The target was the DUF1904 domain-containing protein from Fictibacillus arsenicus: MPFIRFTGFNRETLEIFAPSLIEKIATIANIQKDTIKLELHKTEPLTQSPPSIEILIFPRDQQTFDSLSSLIYEILSKYGYTNVHIFFQLLSPLLYYKNGVSIDESIYFKKFNS

The starting antibody Fv, numbered sequentially along its heavy (HC) and light (LC) chains, was: VH: EVQLQESGAELMKPGASVKISCKATGYTSTDNFMEWIKQRPGHSLEWIGEIDLQDGITYYNEKVKGKVTFTADASSNTAYMQLSSLTSEDSAVYYCAREHNGDTYWGQGTTLTVSS VL: DIELTQSPATLSVTPGDSVSLSCRASQSRSSLFHWYQQKSHESPRLLIKYINIRASGIPSRFSGSGSGTDFTLSINSVETEDFGVYFCQQDFPGQVTFGGGTKLDIK

Predicted starting complex, target first:
């Protein structure tokens, strides 16, 4: 499910580390790699803005978010991105629709809480 | 099938230079960095640094700057570590390590002995 | 620099005992924290990655936990094949650090 939105990044650099990032995020979040959507958002900042990463994801425990953030920072720093702001926006499975049908909460609960 | 094969043991005199190799085979990993780790007898593991096998980007532990140089041959998937101005403190086992499918794999180690 | 302090330095146990190995970081800098096993005359073997995720092929009697500066490797019902030295590792850009090790002796 996660959407990962990059603002203030160079496309060429993103494409270099994206495969490694996807694999490691899938491991930490315990999800299939093909559910991860990476997006490059082009913006015109009106103020001085750090590069940022917005992660839309279903709820997880705090350790998962801490590990995801540490991982992303470790990878990005190798490519010169050391001042990056990362934040999570939590979505409800009941408010996430595919082909007009919401995600079954019992299926989500079983996958991530058993 | 994933293998990291290091070059053979070396016996060197103080002040010499040595080059240790590590060849990766069987990799389908998306992570191209090769790690180098030192272990002196009776001591813990010490991270030396890393090199990207494709574009040659390097990062060194600041404690070994000036002692160590990494190079790589992308066509043969081989990393090299050169140690200069050898002293007895450089006597150790040197490992290479690399991630494959989320797990870290290690070479067999190269024993370096520096004695007068 | 981050220092990792492992305790105890040596732990002698009888097979079947359950044990906990401690690793303390001098500061909380990264959650990228891993455990390795090294048997005599062998290369290190990854046991636990990212604090609590077992590496492929690692028995379920091994588990990891912790946060902040305090991390623990637990071995439930130690087997004779488990003796060796255990290292913790913290991964941070430009500063990958290993602990001093805990030797697990089986008696």
């Amino acid at each position: 499910m996660p959407f990962i939105r990059f603002t203030g990044f160079n496309r060429e650099t993103l494409e270099i580390f994206a495969p490694s990032l996807i694999e490691k995020i899938a491991t930490i979040a315990n999800i299939q790699k093909d559910t991860i959507k990476l997006e490059l958002h082009k913006t015109e900042p009106l103020t001085q803005s750090p590069p940022s990463i917005e992660i839309l994801i279903f709820p997880r425990d705090q350790q998962t978010f801490d590990s995801l953030s540490s991982l992303i920072y470790e990878i990005l720093s190798k490519y010169g991105y050391t001042n990056v702001h990362i934040f999570f926006q939590l979505l409800s499975p009941l408010l996430y629709y595919k082909n007009g049908v919401s995600i079954d909460e019992s299926i989500y609960f079983k996958k991530f809480n058993s | 099938e994933v293998q990291l094969q290091e070059s053979g043991a070396e016996l060197m005199k103080p002040g010499a230079s040595v080059k240790i190799s590590c060849k990766a085979t069987g990799y389908t990993s998306t992570d191209n960095f090769m790690e180098w780790i030192k272990q002196r007898p009776g001591h813990s593991l010490e991270w030396i640094g890393e090199i990207d096998l494709q574009d040659g980007i390097t990062y060194y532990n600041e404690k070994v700057k000036g002692k160590v140089t990494f190079t790589a041959d992308a066509s043969s998937n081989t990393a090299y570590m050169q140690l200069s101005s050898l002293t007895s403190e450089d006597s150790a086992v040197y490992y290479c390590a690399r991630e494959h499918n989320g797990d870290t794999y290690w070479g067999q180690g190269t024993t370096l002995t520096v004695s007068s | 620099d981050i220092e990792l302090t492992q305790s105890p330095a040596t732990l002698s146990v009888t097979p079947g005992d359950s044990v906990s190995l401690s690793c303390r970081a001098s500061q909380s800098r990264s959650s990228l924290f891993h455990w390795y096993q090294q048997k005599s005359h062998e290369s290190p073997r990854l046991l636990i990655k990212y604090i609590n995720i077992r590496a492929s092929g690692i028995p379920s009697r091994f588990s990891g936990s912790g946060s902040g500066t305090d991390f623990t490797l637990s071995i439930n019902s130690v087997e004779t094949e488990d003796f060796g030295v255990y290292f913790c590792q913290q991964d941070f850009p430009g500063q990958v650090t290993f602990g001093g090790g805990t030797k697990l002796d089986i008696k």

All structures and binding effects described here were computed rather than measured.

The first variant changed HC glutamate 50 to isoleucine in CDR-H2, where the glutamate formed a salt bridge with target Lys78. The edit was predicted to be highly deleterious, and the starting design remained the running best. The variant could not be placed reliably on the target, probably because a hydrocarbon side chain offered the lysine no opposite charge.

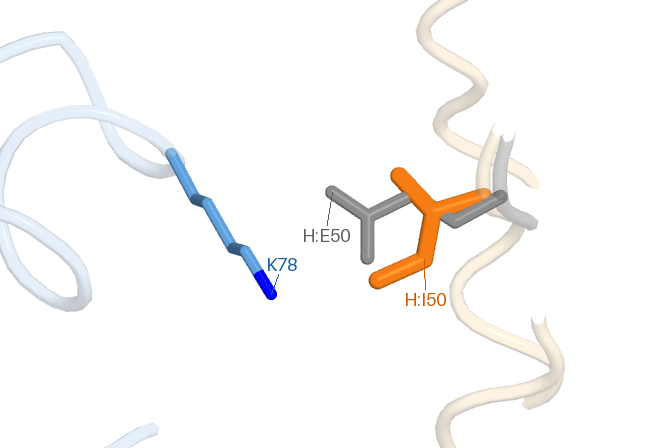
HC glutamate 50 (gray) to isoleucine (orange) beside target Lys78 (blue), with the variant laid onto the earlier design's pose. Dashes in these pictures mark polar contacts in a single prediction; the discussion ignores those that don't recur across predictions.

In CDR-L2, LC isoleucine 53 to threonine replaced a residue that only grazed target Thr27 and Ile28. The modelled interaction became weaker, and the edit was dropped. The threonine made no persistent contact, although LC Tyr50 now reached target Thr27. Even marginal nonpolar contact from the larger isoleucine may therefore have been useful.

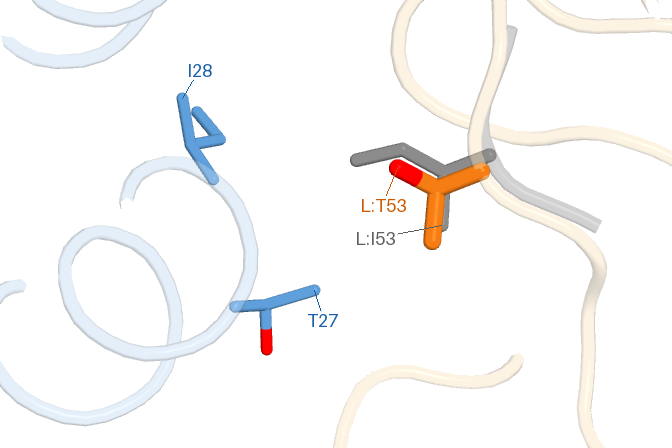
LC isoleucine 53 to threonine, with target Thr27 and Ile28.

HC phenylalanine 33 to tryptophan enlarged a CDR-H1 ring that lay against target Lys78. This was predicted to be beneficial, and the variant became the running best. The tryptophan kept the lysine contact, while the backbone of HC Asn101 gained a hydrogen bond to target Glu23 and LC Tyr50 met target Thr27. The broader indole plausibly covered the lysine's aliphatic stem better and slightly adjusted how the other loops sat.

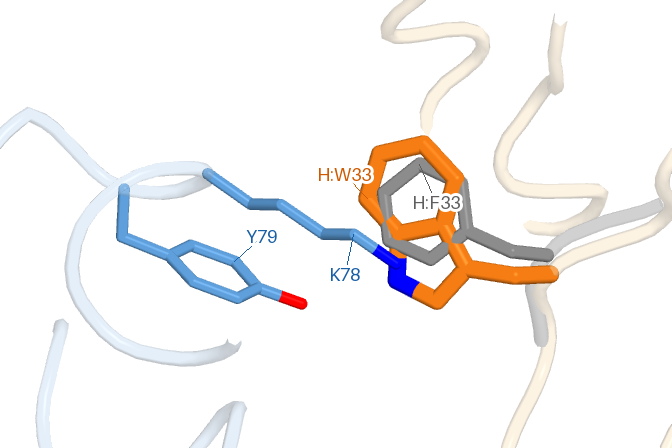
HC phenylalanine 33 to tryptophan, with target Lys78 and Tyr79.

The next variant changed LC tyrosine 50 to arginine in CDR-L2, where the ring rested on target Thr27 and Ile28. By the model, it was far less likely to bind than the running best. No dependable binding arrangement emerged, suggesting that a flexible, charged side chain could not replace an aromatic face on this largely nonpolar patch.

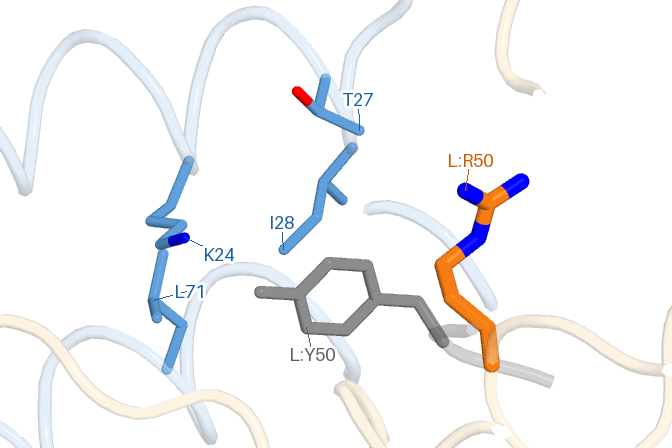
LC tyrosine 50 to arginine, with target Lys24, Thr27, Ile28 and Leu71.

LC glutamine 95 to leucine altered a CDR-L3 residue that had no lasting contact with the target. The edit was predicted to be neutral and was not carried forward. Leucine also stayed clear of the target, which probably explained why the loss of polarity mattered little.

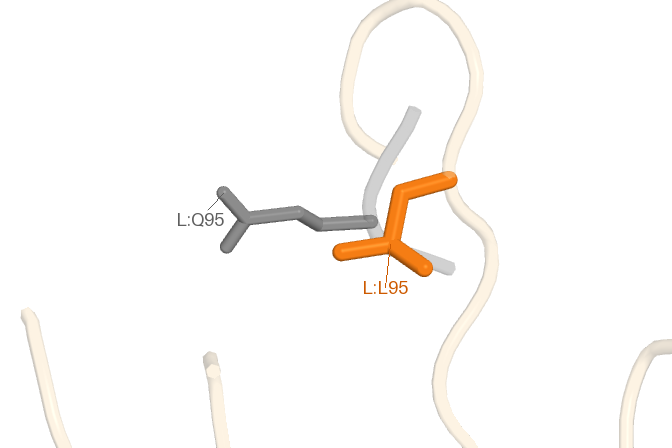
LC glutamine 95 to leucine, with no target residue near enough to be drawn.

In CDR-L1, LC serine 31 to isoleucine replaced a small residue that touched target Asp66 and hydrogen-bonded through its backbone to target Ser70. It was predicted to destabilize the complex severely and was discarded. The model found no convincing fit. A bulky, branched side chain may have prevented the close approach that the backbone bond required.

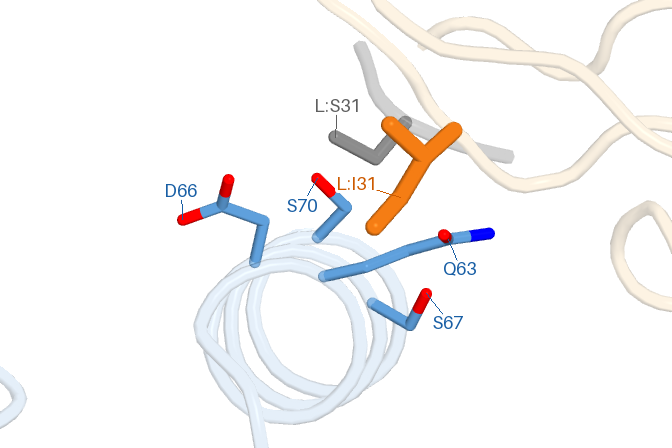
LC serine 31 to isoleucine, with target Gln63, Asp66, Ser67 and Ser70.

LC tyrosine 50 to phenylalanine removed only the hydroxyl from the ring contacting target Thr27 and Ile28. The modelled interaction weakened, so tyrosine stayed. Phenylalanine held on to Ile28 but lost Thr27, and the backbone bond from HC Asn101 to target Glu23 disappeared. A like-charge approach between HC Glu50 and target Glu74 was also relieved, evidently without making up the difference. The hydroxyl may have extended the ring's reach or helped to orient the binder.

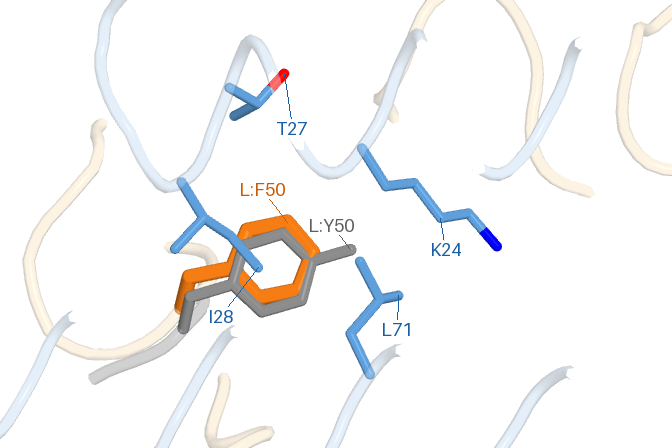
LC tyrosine 50 to phenylalanine, with target Lys24, Thr27, Ile28 and Leu71.

LC leucine 32 to asparagine altered a CDR-L1 side chain nestled against Ser70, Leu71 and Glu74 on a target helix. The edit was predicted to be very damaging and was rejected. The complex could no longer be modelled with confidence. Although similar in size, the polar amide was presumably a poor partner for target Leu71 and costly to remove from water.

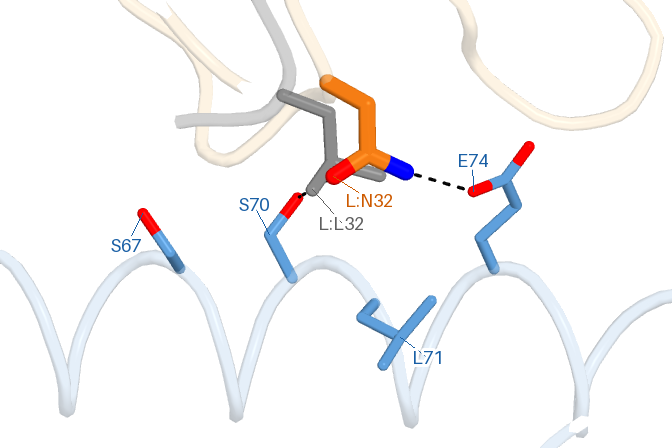
LC leucine 32 to asparagine, with target Ser67, Ser70, Leu71 and Glu74.

Another variant changed LC proline 93 to arginine in CDR-L3, where the proline lay against target Tyr73, Glu74 and Ser77. This was predicted to be deleterious, and proline was retained. Arginine still touched Tyr73, and both its backbone and that of LC Gly94 hydrogen-bonded to Glu74, but the packing against Glu74 and Ser77 was gone. The new bonds apparently did not repay the loss of proline's compact fit and rigidity.

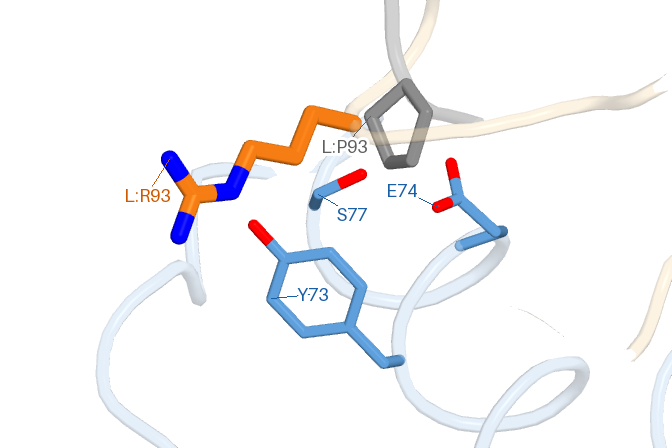
LC proline 93 to arginine, with target Tyr73, Glu74 and Ser77.

LC leucine 32 to alanine shortened the side chain that met target Ser70, Leu71 and Glu74. The model made this variant much less likely to bind than the running best, and gave it no reliable position on the target. Taken with the asparagine result, this suggested that the site needed both nonpolar character and enough bulk to reach the helix.

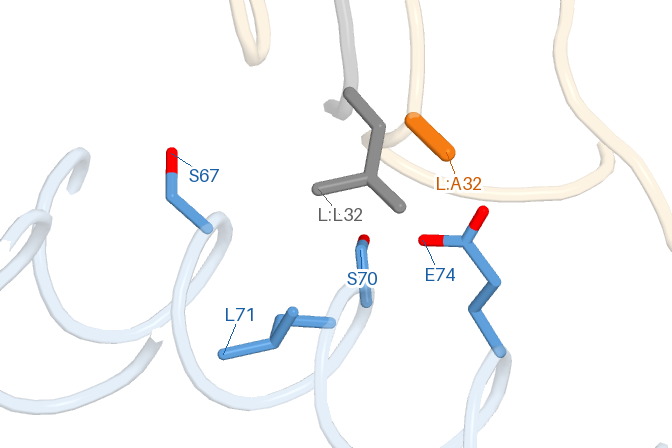
LC leucine 32 to alanine, with target Ser67, Ser70, Leu71 and Glu74.

LC tyrosine 50 to isoleucine put an aliphatic group in place of the ring lying on target Thr27 and Ile28. The modelled interaction became far weaker, and the edit was set aside. No well-defined complex was obtained. Since phenylalanine had cost less than either isoleucine or arginine, a flat aromatic shape seemed to matter more than hydrophobicity alone.

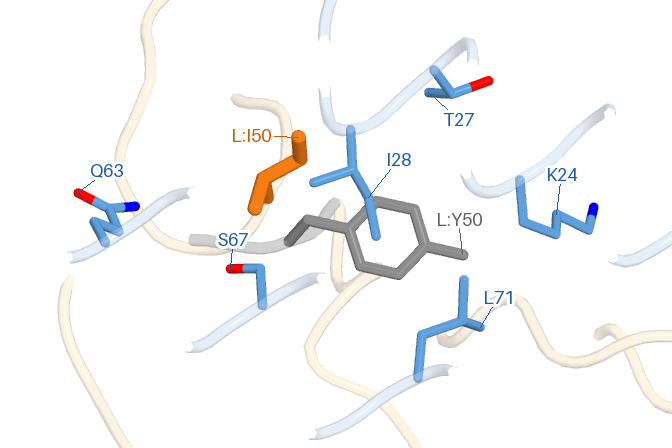
LC tyrosine 50 to isoleucine, with target residues including Lys24, Thr27, Ile28 and Leu71.

In CDR-H3, HC glycine 102 to threonine added a side chain to a residue whose backbone hydrogen-bonded to target Glu23. The edit was predicted to stabilize the complex and joined HC Trp33 in the running best. Threonine settled against target Glu23 and Lys24, while the backbone bonds from HC positions 101 and 102 to Glu23 were lost, as was the contact of LC Tyr50 with target Thr27. Filling space along the helix probably outweighed these losses, perhaps helped by a stiffer loop.

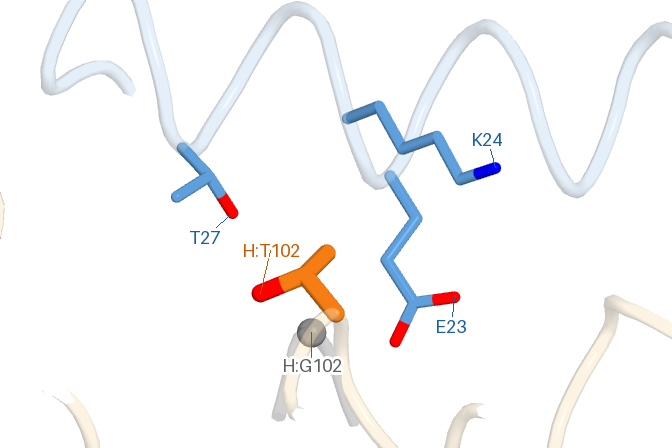
HC glycine 102 to threonine, with target Glu23, Lys24 and Thr27.

HC threonine 30 to valine exchanged a hydroxyl for a methyl in CDR-H1, where the threonine touched target Pro19 and hydrogen-bonded to target Glu23. The edit was predicted to be tolerated, leaving the running best unchanged. Valine lost the hydrogen bond but contacted target Ser20 as well as Pro19, so the two effects may have roughly cancelled.

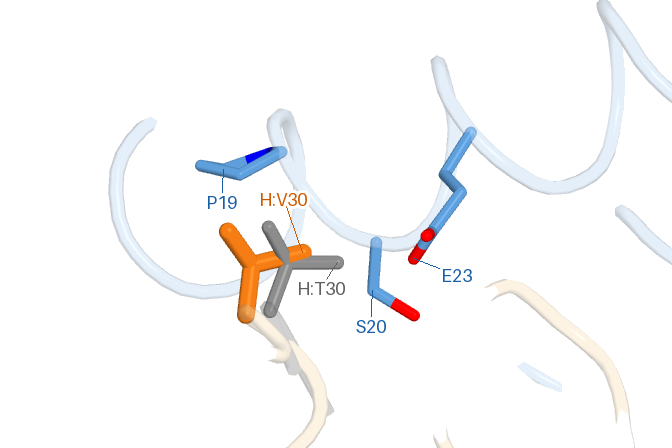
HC threonine 30 to valine, with target Pro19, Ser20 and Glu23.

LC serine 31 to arginine introduced a positive charge where the serine touched target Asp66 and made its backbone bond to target Ser70. It was predicted to be strongly deleterious and was not kept. Arginine preserved both interactions and added a salt bridge to Asp66, so the contacts did not explain the result. Together with the isoleucine variant, it pointed to a preference for a small residue here.

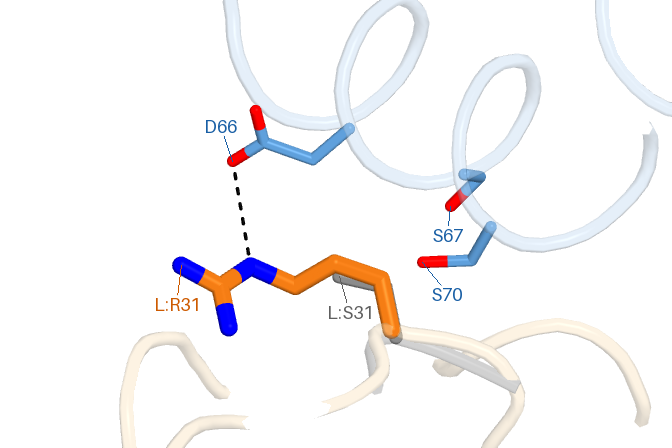
LC serine 31 to arginine, with target Asp66, Ser67 and Ser70.

HC aspartate 55 to valine replaced a CDR-H2 residue that had no consistent contact with the target. This was predicted to be advantageous, and the variant became the running best. Valine itself only brushed target Ile16 and Tyr79, but HC Ile57 now leaned on Tyr79 and LC Pro93 regained contact with target Glu74. Removing a charge beside this nonpolar patch may have let the loop settle more closely.

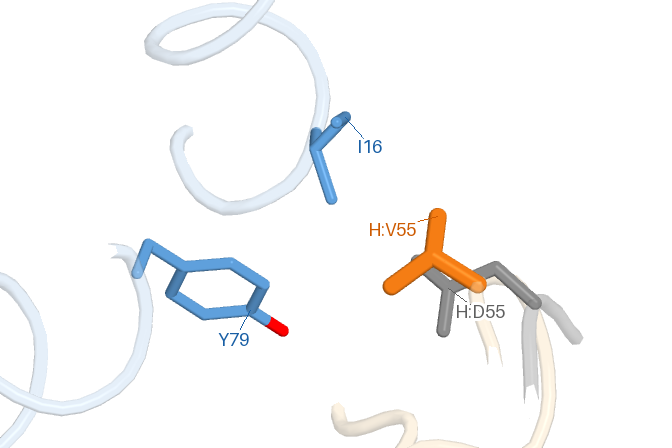
HC aspartate 55 to valine, with target Ile16 and Tyr79.

The best design overall combined HC phenylalanine 33 to tryptophan, HC glycine 102 to threonine and HC aspartate 55 to valine. Its interface was modelled with confidence, and its predicted interaction was far stronger than that of the starting design.

Its sequence was: VH: EVQLQESGAELMKPGASVKISCKATGYTSTDNWMEWIKQRPGHSLEWIGEIDLQVGITYYNEKVKGKVTFTADASSNTAYMQLSSLTSEDSAVYYCAREHNTDTYWGQGTTLTVSS VL: DIELTQSPATLSVTPGDSVSLSCRASQSRSSLFHWYQQKSHESPRLLIKYINIRASGIPSRFSGSGSGTDFTLSINSVETEDFGVYFCQQDFPGQVTFGGGTKLDIK

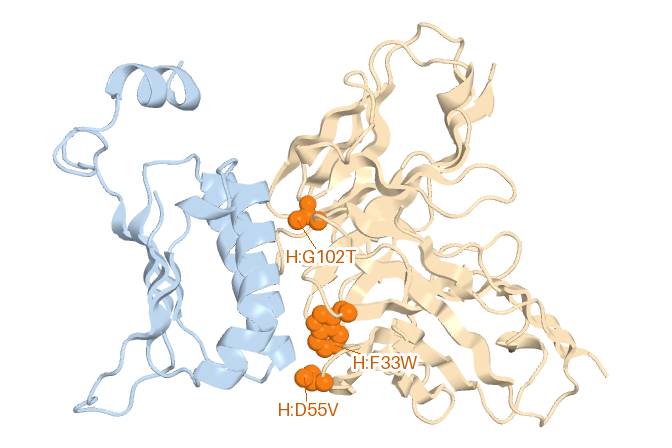
The whole final complex, with the target pale blue, the binder pale orange and the side chains that differ from the start as orange spheres.

Against this target, the predictions favored close packing along the helices, with acidic HC Glu50 facing target Lys78. HC Asp31 and Glu99 likewise paired with target Lys24, although neither was varied. The preferred heavy chain placed a broad aromatic at position 33 against target Lys78 and Tyr79, a nonpolar residue at 55 near Tyr79, and a threonine at 102, which in the final model also hydrogen-bonded to target Thr27. The preferred light chain kept a small residue at 31, leucine at 32 against target Leu71, tyrosine at 50 against target Ile28, isoleucine at 53 and proline at 93. The predictions argued against removing the acid at HC 50, enlarging LC 31, making LC 32 small or polar, and giving up the ring at LC 50. They also gave no reason to count on an added salt bridge or hydrogen bond where a compact residue already fitted.